# Editing a minibinder against a phasin domain-containing protein

The target was a phasin domain-containing protein from unclassified Betaproteobacteria. Every structure and outcome here was computed, and none rests on binding measurements.

Target sequence: MANPNEQLAAWQKAALESTLTYAQASIASAEQLLKLNLDAARNSLEQAGKNTRELLSISDPQELLQLRSKIAQANMQQTASYAQNIYEIVSQTQALLTKLNEEQFSRLNQEAAAGAGQLSKGTPGAEAASATVKSTLAATNAMMDNLNRATKQFAELSEASIKAATAGMFNTGGKK

Starting design: SRRRMIKRFLLSLAPDQAEGGPAFLLVMGPQVIYYVALADALDDEDDEEERRLRRRLRRAFRRNFRRFRRRFR

The 73-residue binder lay against the target with three helices. Helix 1 set Phe9 among the target's Leu55, Leu64, Leu67, Arg68 and Ile71. Helix 2 placed Pro30 against target Ala41, Ser44 and Leu45, while Gln31 hydrogen-bonded to Ser44 and Asn75. Helix 3 followed the target from Thr151 to Phe170.

Each candidate carried edits to the binder and was compared with the incumbent, the best design up to that point.

## V27A/F68M

The V27A/F68M candidate's predicted affinity was higher than the starting design's, making it the incumbent. Val27 had packed against target Gln78 and made a backbone hydrogen bond to Ser44, whereas Ala27 rested on Tyr82. Met68 kept the old phenylalanine's contact with target Ala155 but left Lys152. Smaller side chains may have let the helices settle differently, though neither edit was tested alone.

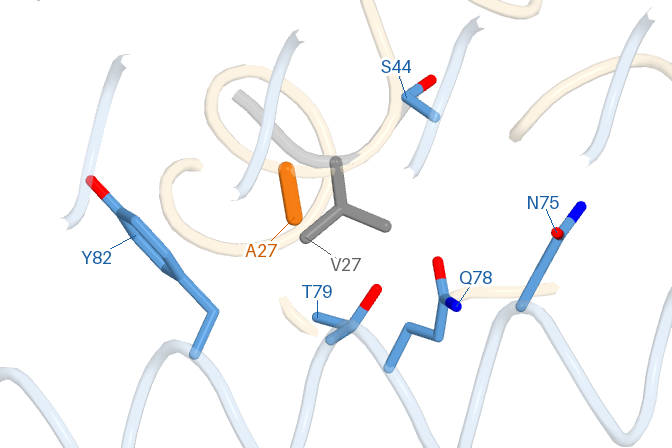
V27A near target Ser44, Gln78 and Tyr82, with the old side chain gray, the new one orange and target residues blue. These views use one predicted model apiece and draw its polar contacts as dashes; the text follows the consensus of the predictions, so the two can differ.

## M28Q/F61L

With M28Q/F61L in place, the binder outperformed the incumbent in prediction and replaced it. Met28 had leaned on target Asn75 and Gln78. Gln28 hydrogen-bonded to Ser44 and Gln78, suggesting that an amide suited this polar pocket. On helix 3, Leu61 retained the contact with target Ile162 and added Phe170, so either edit could have helped.

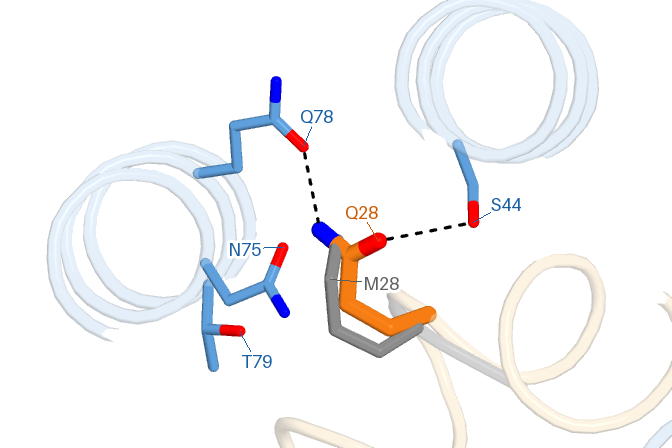
M28Q among target Ser44, Asn75, Gln78 and Thr79.

## Q28G/P30T

Q28G/P30T sent predicted binding far below the incumbent's. Glycine, having no side chain, gave up the hydrogen bonds to target Ser44 and Gln78. Thr30 held only Leu45, where proline had also covered Ala41 and Ser44. Weakening neighboring anchors together probably unsettled helix 2.

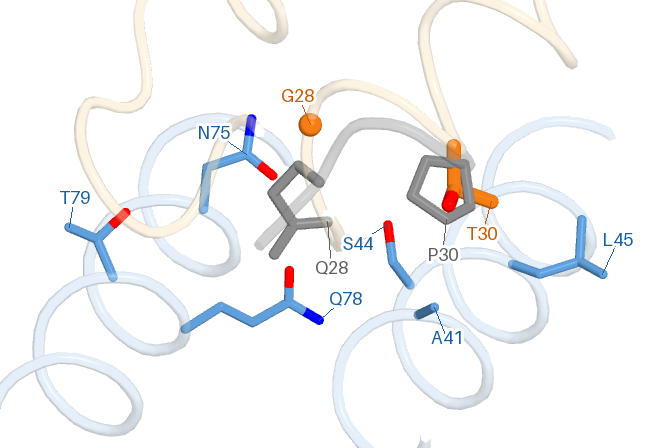
P30T and Q28G with target Ala41, Ser44, Leu45 and Gln78.

## Q17Y/V36A

The computed effect of Q17Y/V36A on binding was negative. Gln17 had only brushed target Ile71 and Asn75, and Tyr17 found no lasting partner. Ala36 still met target Thr166 but no longer reached Met169 as valine had, a plausible loss of hydrophobic packing.

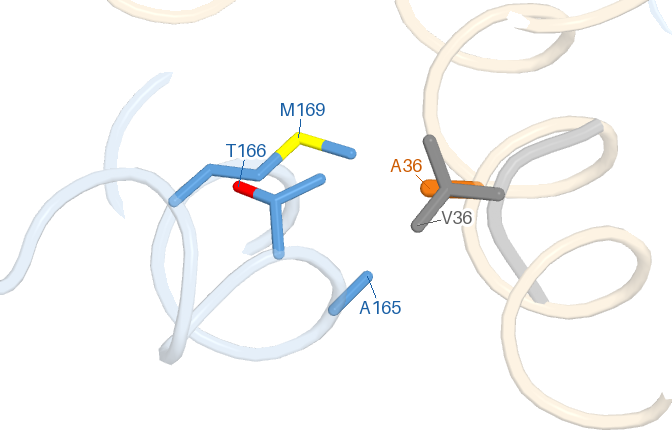
V36A beside target Ala165, Thr166 and Met169.

## I6Q/F9I

With the incumbent as the baseline, I6Q/F9I lowered predicted affinity sharply. No reliable bound arrangement emerged, so the new contacts could not be read. Ile6 had packed on target Leu55, and Phe9 had filled the leucine-rich patch beside it. A polar side chain and a smaller, branched one presumably covered that greasy surface poorly.

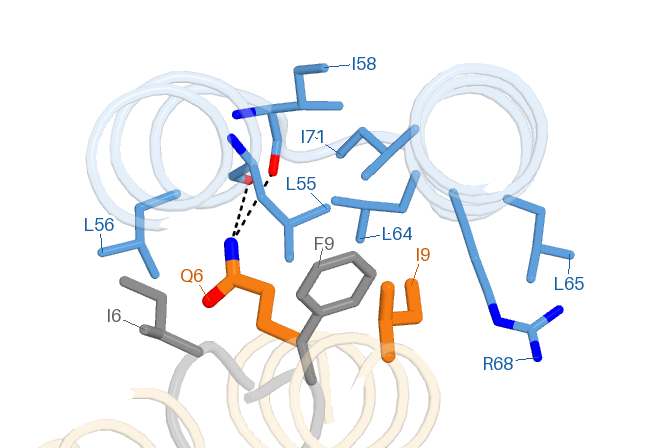
F9I and I6Q with target Leu55, Leu64, Arg68 and Ile71.

## L26M/R69N

With L26M/R69N, binding was expected to stay about level, and the incumbent remained. Met26 matched leucine's packing against target Tyr82, Phe154 and Ala155. Asn69 gave up arginine's salt bridge to target Glu159 but also removed a positive charge near Lys163, changes that may have offset each other.

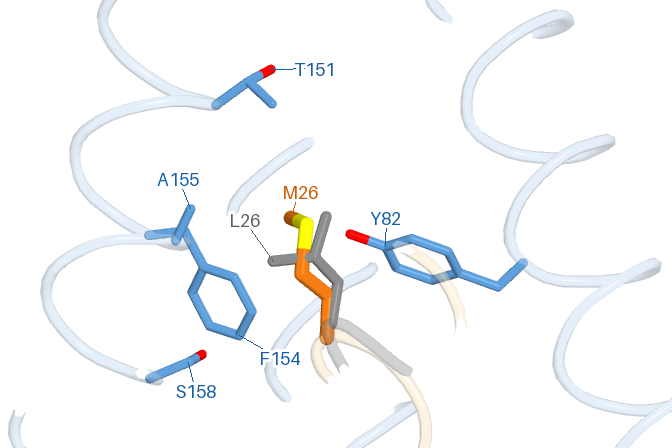
L26M against target Tyr82, Phe154 and Ala155.

## R54K/F65D

The R54K/F65D candidate's modelled affinity was lower than the incumbent's. Arg54 had lain against target Met169, and Phe65 across Glu159, Ile162 and Lys163. Neither replacement kept a steady contact, and the salt bridge from binder Arg69 disappeared too. Aspartate was probably ill suited to covering Ile162 beside the negative Glu159.

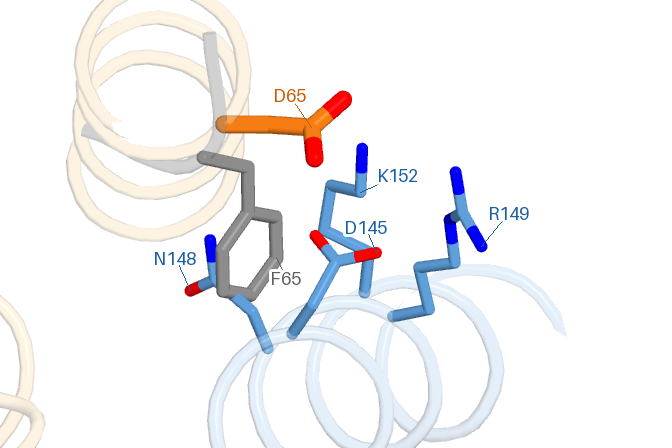
F65D with the old binder laid onto the new pose, showing target Asp145, Asn148, Arg149 and Lys152.

## R56K/L57V

Carrying R56K/L57V, the binder was predicted to underperform the incumbent. Lys56 no longer sat near the like charge of target Arg68, seemingly a relief, and Val57 still touched Met169. However, binder Leu61 lost target Phe170. Valine's weaker preference for helices may have mattered, but the contacts offered no clear explanation.

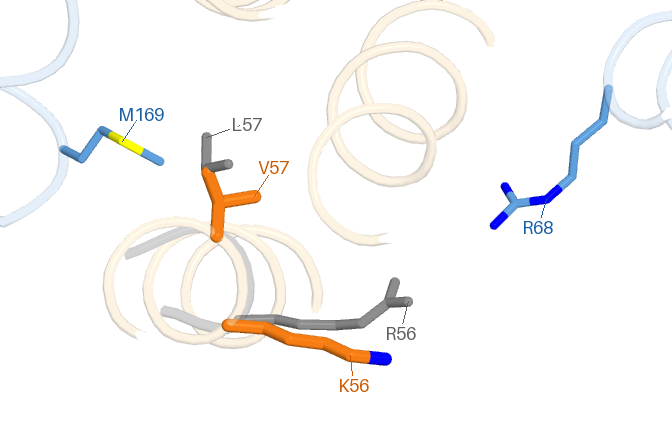
L57V and R56K with target Met169 and Arg68.

## L26I/F72I

L26I/F72I brought predicted binding down relative to the incumbent. Ile26 kept target Tyr82 and Phe154 but missed Ala155, which both leucine and methionine had reached. Ile72 held only Lys152, whereas phenylalanine had also spanned target Thr151 and Ala155. Isoleucine, which branches close to the backbone, apparently fitted this surface less well at one or both positions.

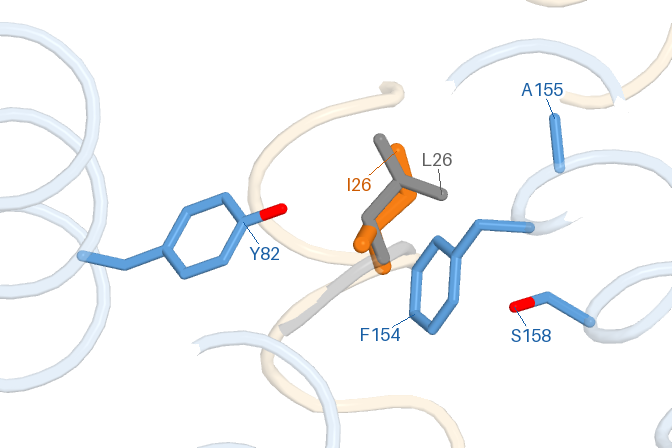
L26I near target Tyr82, Phe154, Ala155 and Ser158.

## Q17I/R58A

The predicted effect of Q17I/R58A was positive, and this candidate became the incumbent. Ile17 merely grazed target Asn75. Ala58 surrendered arginine's hydrogen bond to the backbone of target Met169 and its packing on Phe170, and binder Ser12 lost a hydrogen bond to target Arg68. These contacts did not account for the gain.

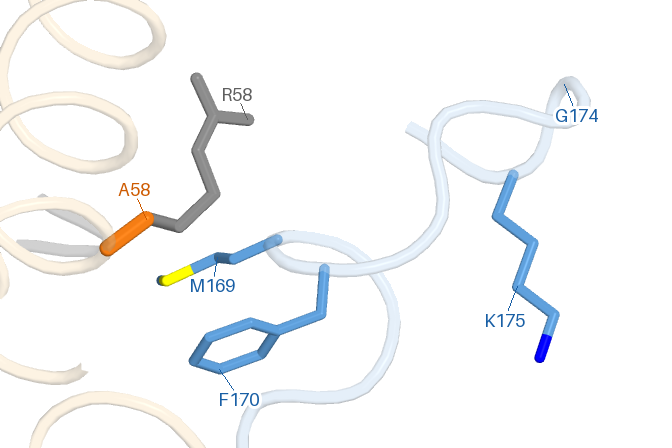
R58A beside target Met169 and Phe170.

## A23L/A58R

Against the new incumbent, A23L/A58R kept computed affinity near baseline and was not adopted. Leu23 packed on target Tyr82, which alanine had scarcely reached. Arg58 recovered its contacts with target Met169 and Phe170. Since restoring arginine carried no evident cost, Q17I may have driven the preceding gain, although no candidate isolated it.

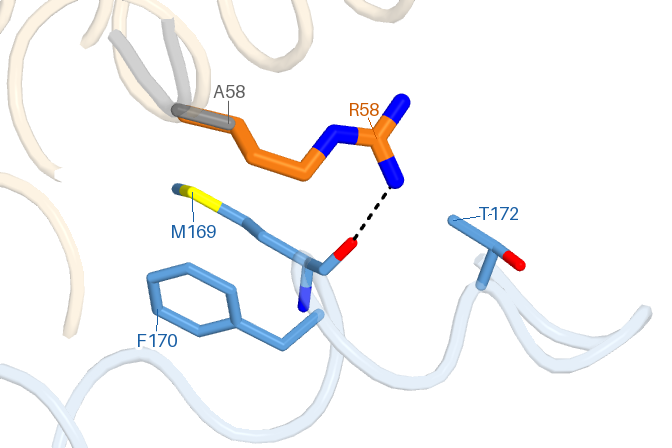
A58R with target Met169, Phe170 and Thr172.

## L13Q/Y34F

Under L13Q/Y34F, binding was expected to remain roughly at the incumbent's level. Gln13 packed on target Ile71 just as leucine had. Phe34 kept tyrosine's contact with Ala48 and added Leu45, but binder Pro30 lost that same leucine, so the packing seemed to be traded rather than increased.

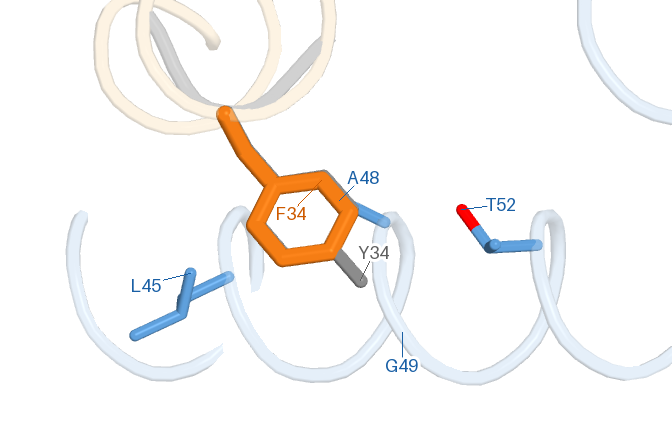
Y34F near target Leu45, Ala48, Gly49 and Thr52.

## Y34F/A58R

The Y34F/A58R candidate's predicted affinity was about the same as the incumbent's. Phe34 again took over target Leu45 from binder Pro30, and Arg58 again engaged target Met169 and Phe170. Neither the tyrosine hydroxyl nor the arginine's contacts appeared decisive.

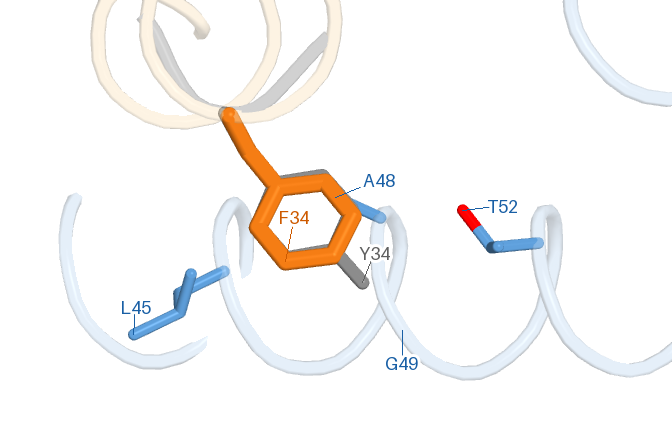
Y34F with target Leu45 and Ala48.

## F9Y/P30S

With F9Y/P30S, the modelled binder fell short of the incumbent. Tyr9 kept the target leucines and hydrogen-bonded to the backbone of Leu64 and Arg68, but lost packing on Arg68 and Ile71. Ser30, like threonine earlier, held only target Leu45, and binder Gln28 lost its bond to Ser44. The new polar contacts apparently could not repay these losses.

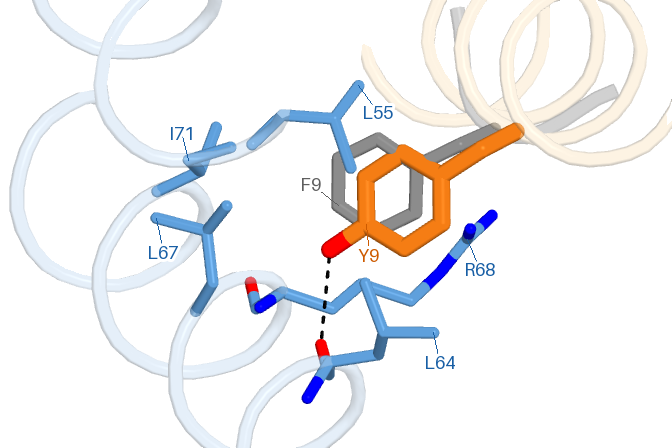
F9Y among target Leu55, Leu64, Leu67, Arg68 and Ile71.

## A23L/Y34F

A23L/Y34F left predicted binding essentially flat against the incumbent. Leu23 again reached target Tyr82, while Phe34 spread from Ala48 onto Leu45 and Thr52. Extra hydrophobic contact at these positions seemed to add little.

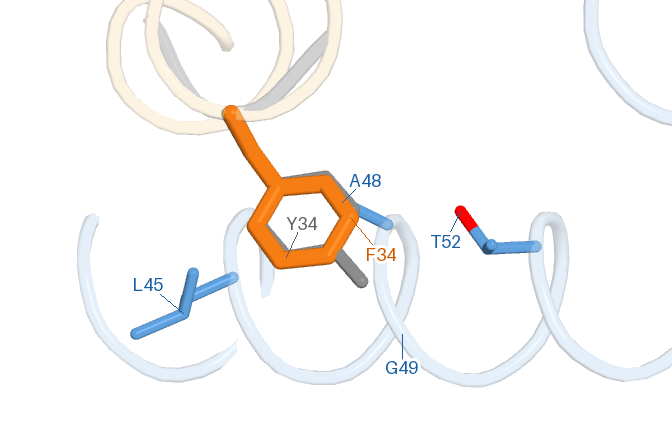
Y34F alongside target Leu45, Ala48 and Thr52.

## L13Q/A23L

The computed effect of L13Q/A23L was about neutral, so the incumbent stayed. Gln13 preserved the contact with target Ile71, Leu23 packed on Tyr82, and binder Ser12 regained its hydrogen bond to target Arg68. Once more, added contacts brought no clear benefit.

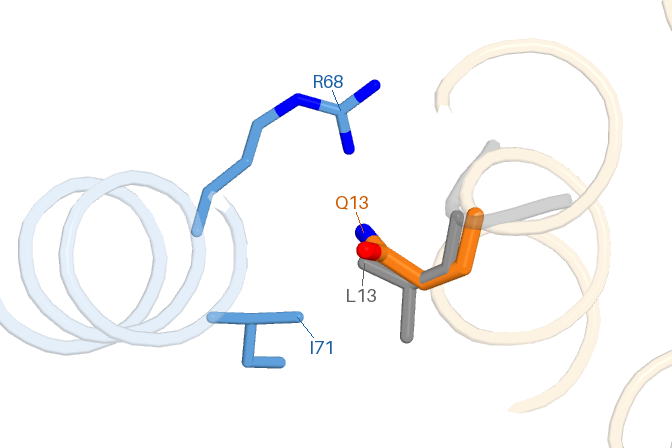
L13Q beside target Arg68 and Ile71.

## The resulting design

The best design carried Q17I/V27A/M28Q/R58A/F61L/F68M. It was predicted to bind far better than the starting design, with a confidently modelled interface.

Final sequence: SRRRMIKRFLLSLAPDIAEGGPAFLLAQGPQVIYYVALADALDDEDDEEERRLRRRLARALRRNFRRMRRRFR

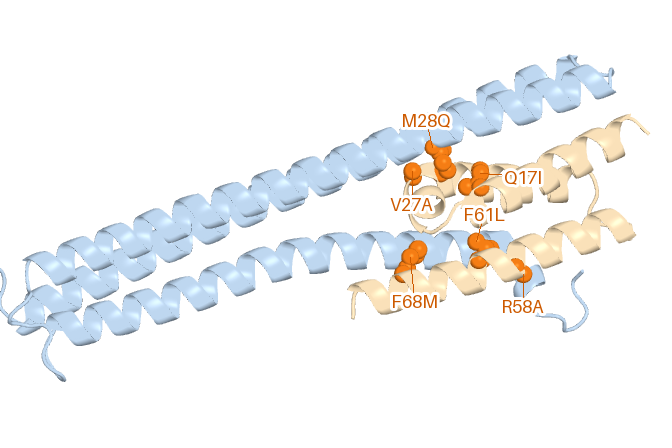
The whole final complex, with the target pale blue, the binder pale orange and side chains that differ from the start as orange spheres.

## What this target wants from a binder

Because edits came in pairs, preferences at single positions remain inferences. On helix 1, the predictions favored Phe9 and hydrophobic Ile6 over the target patch around Leu55. On helix 2, they favored a small residue at 27, glutamine at 28 to hydrogen-bond with target Ser44 and Gln78, and proline at 30. Leucine or methionine at 26 covered target Tyr82, Phe154 and Ala155, while Val36 reached Met169. On helix 3, the favored designs laid Leu61, Phe65 and Phe72 along the target from Phe170 back to Thr151.

Binder positions 13, 23, 34, 58 and 69 tolerated the alternatives tried, and additional contacts there did not improve predicted binding. The predictions argued against shrinking the hydrophobic anchors at 9, 36 and 72, replacing Pro30 with a small polar residue, stripping the side chain from 28, or putting a negative charge at 65.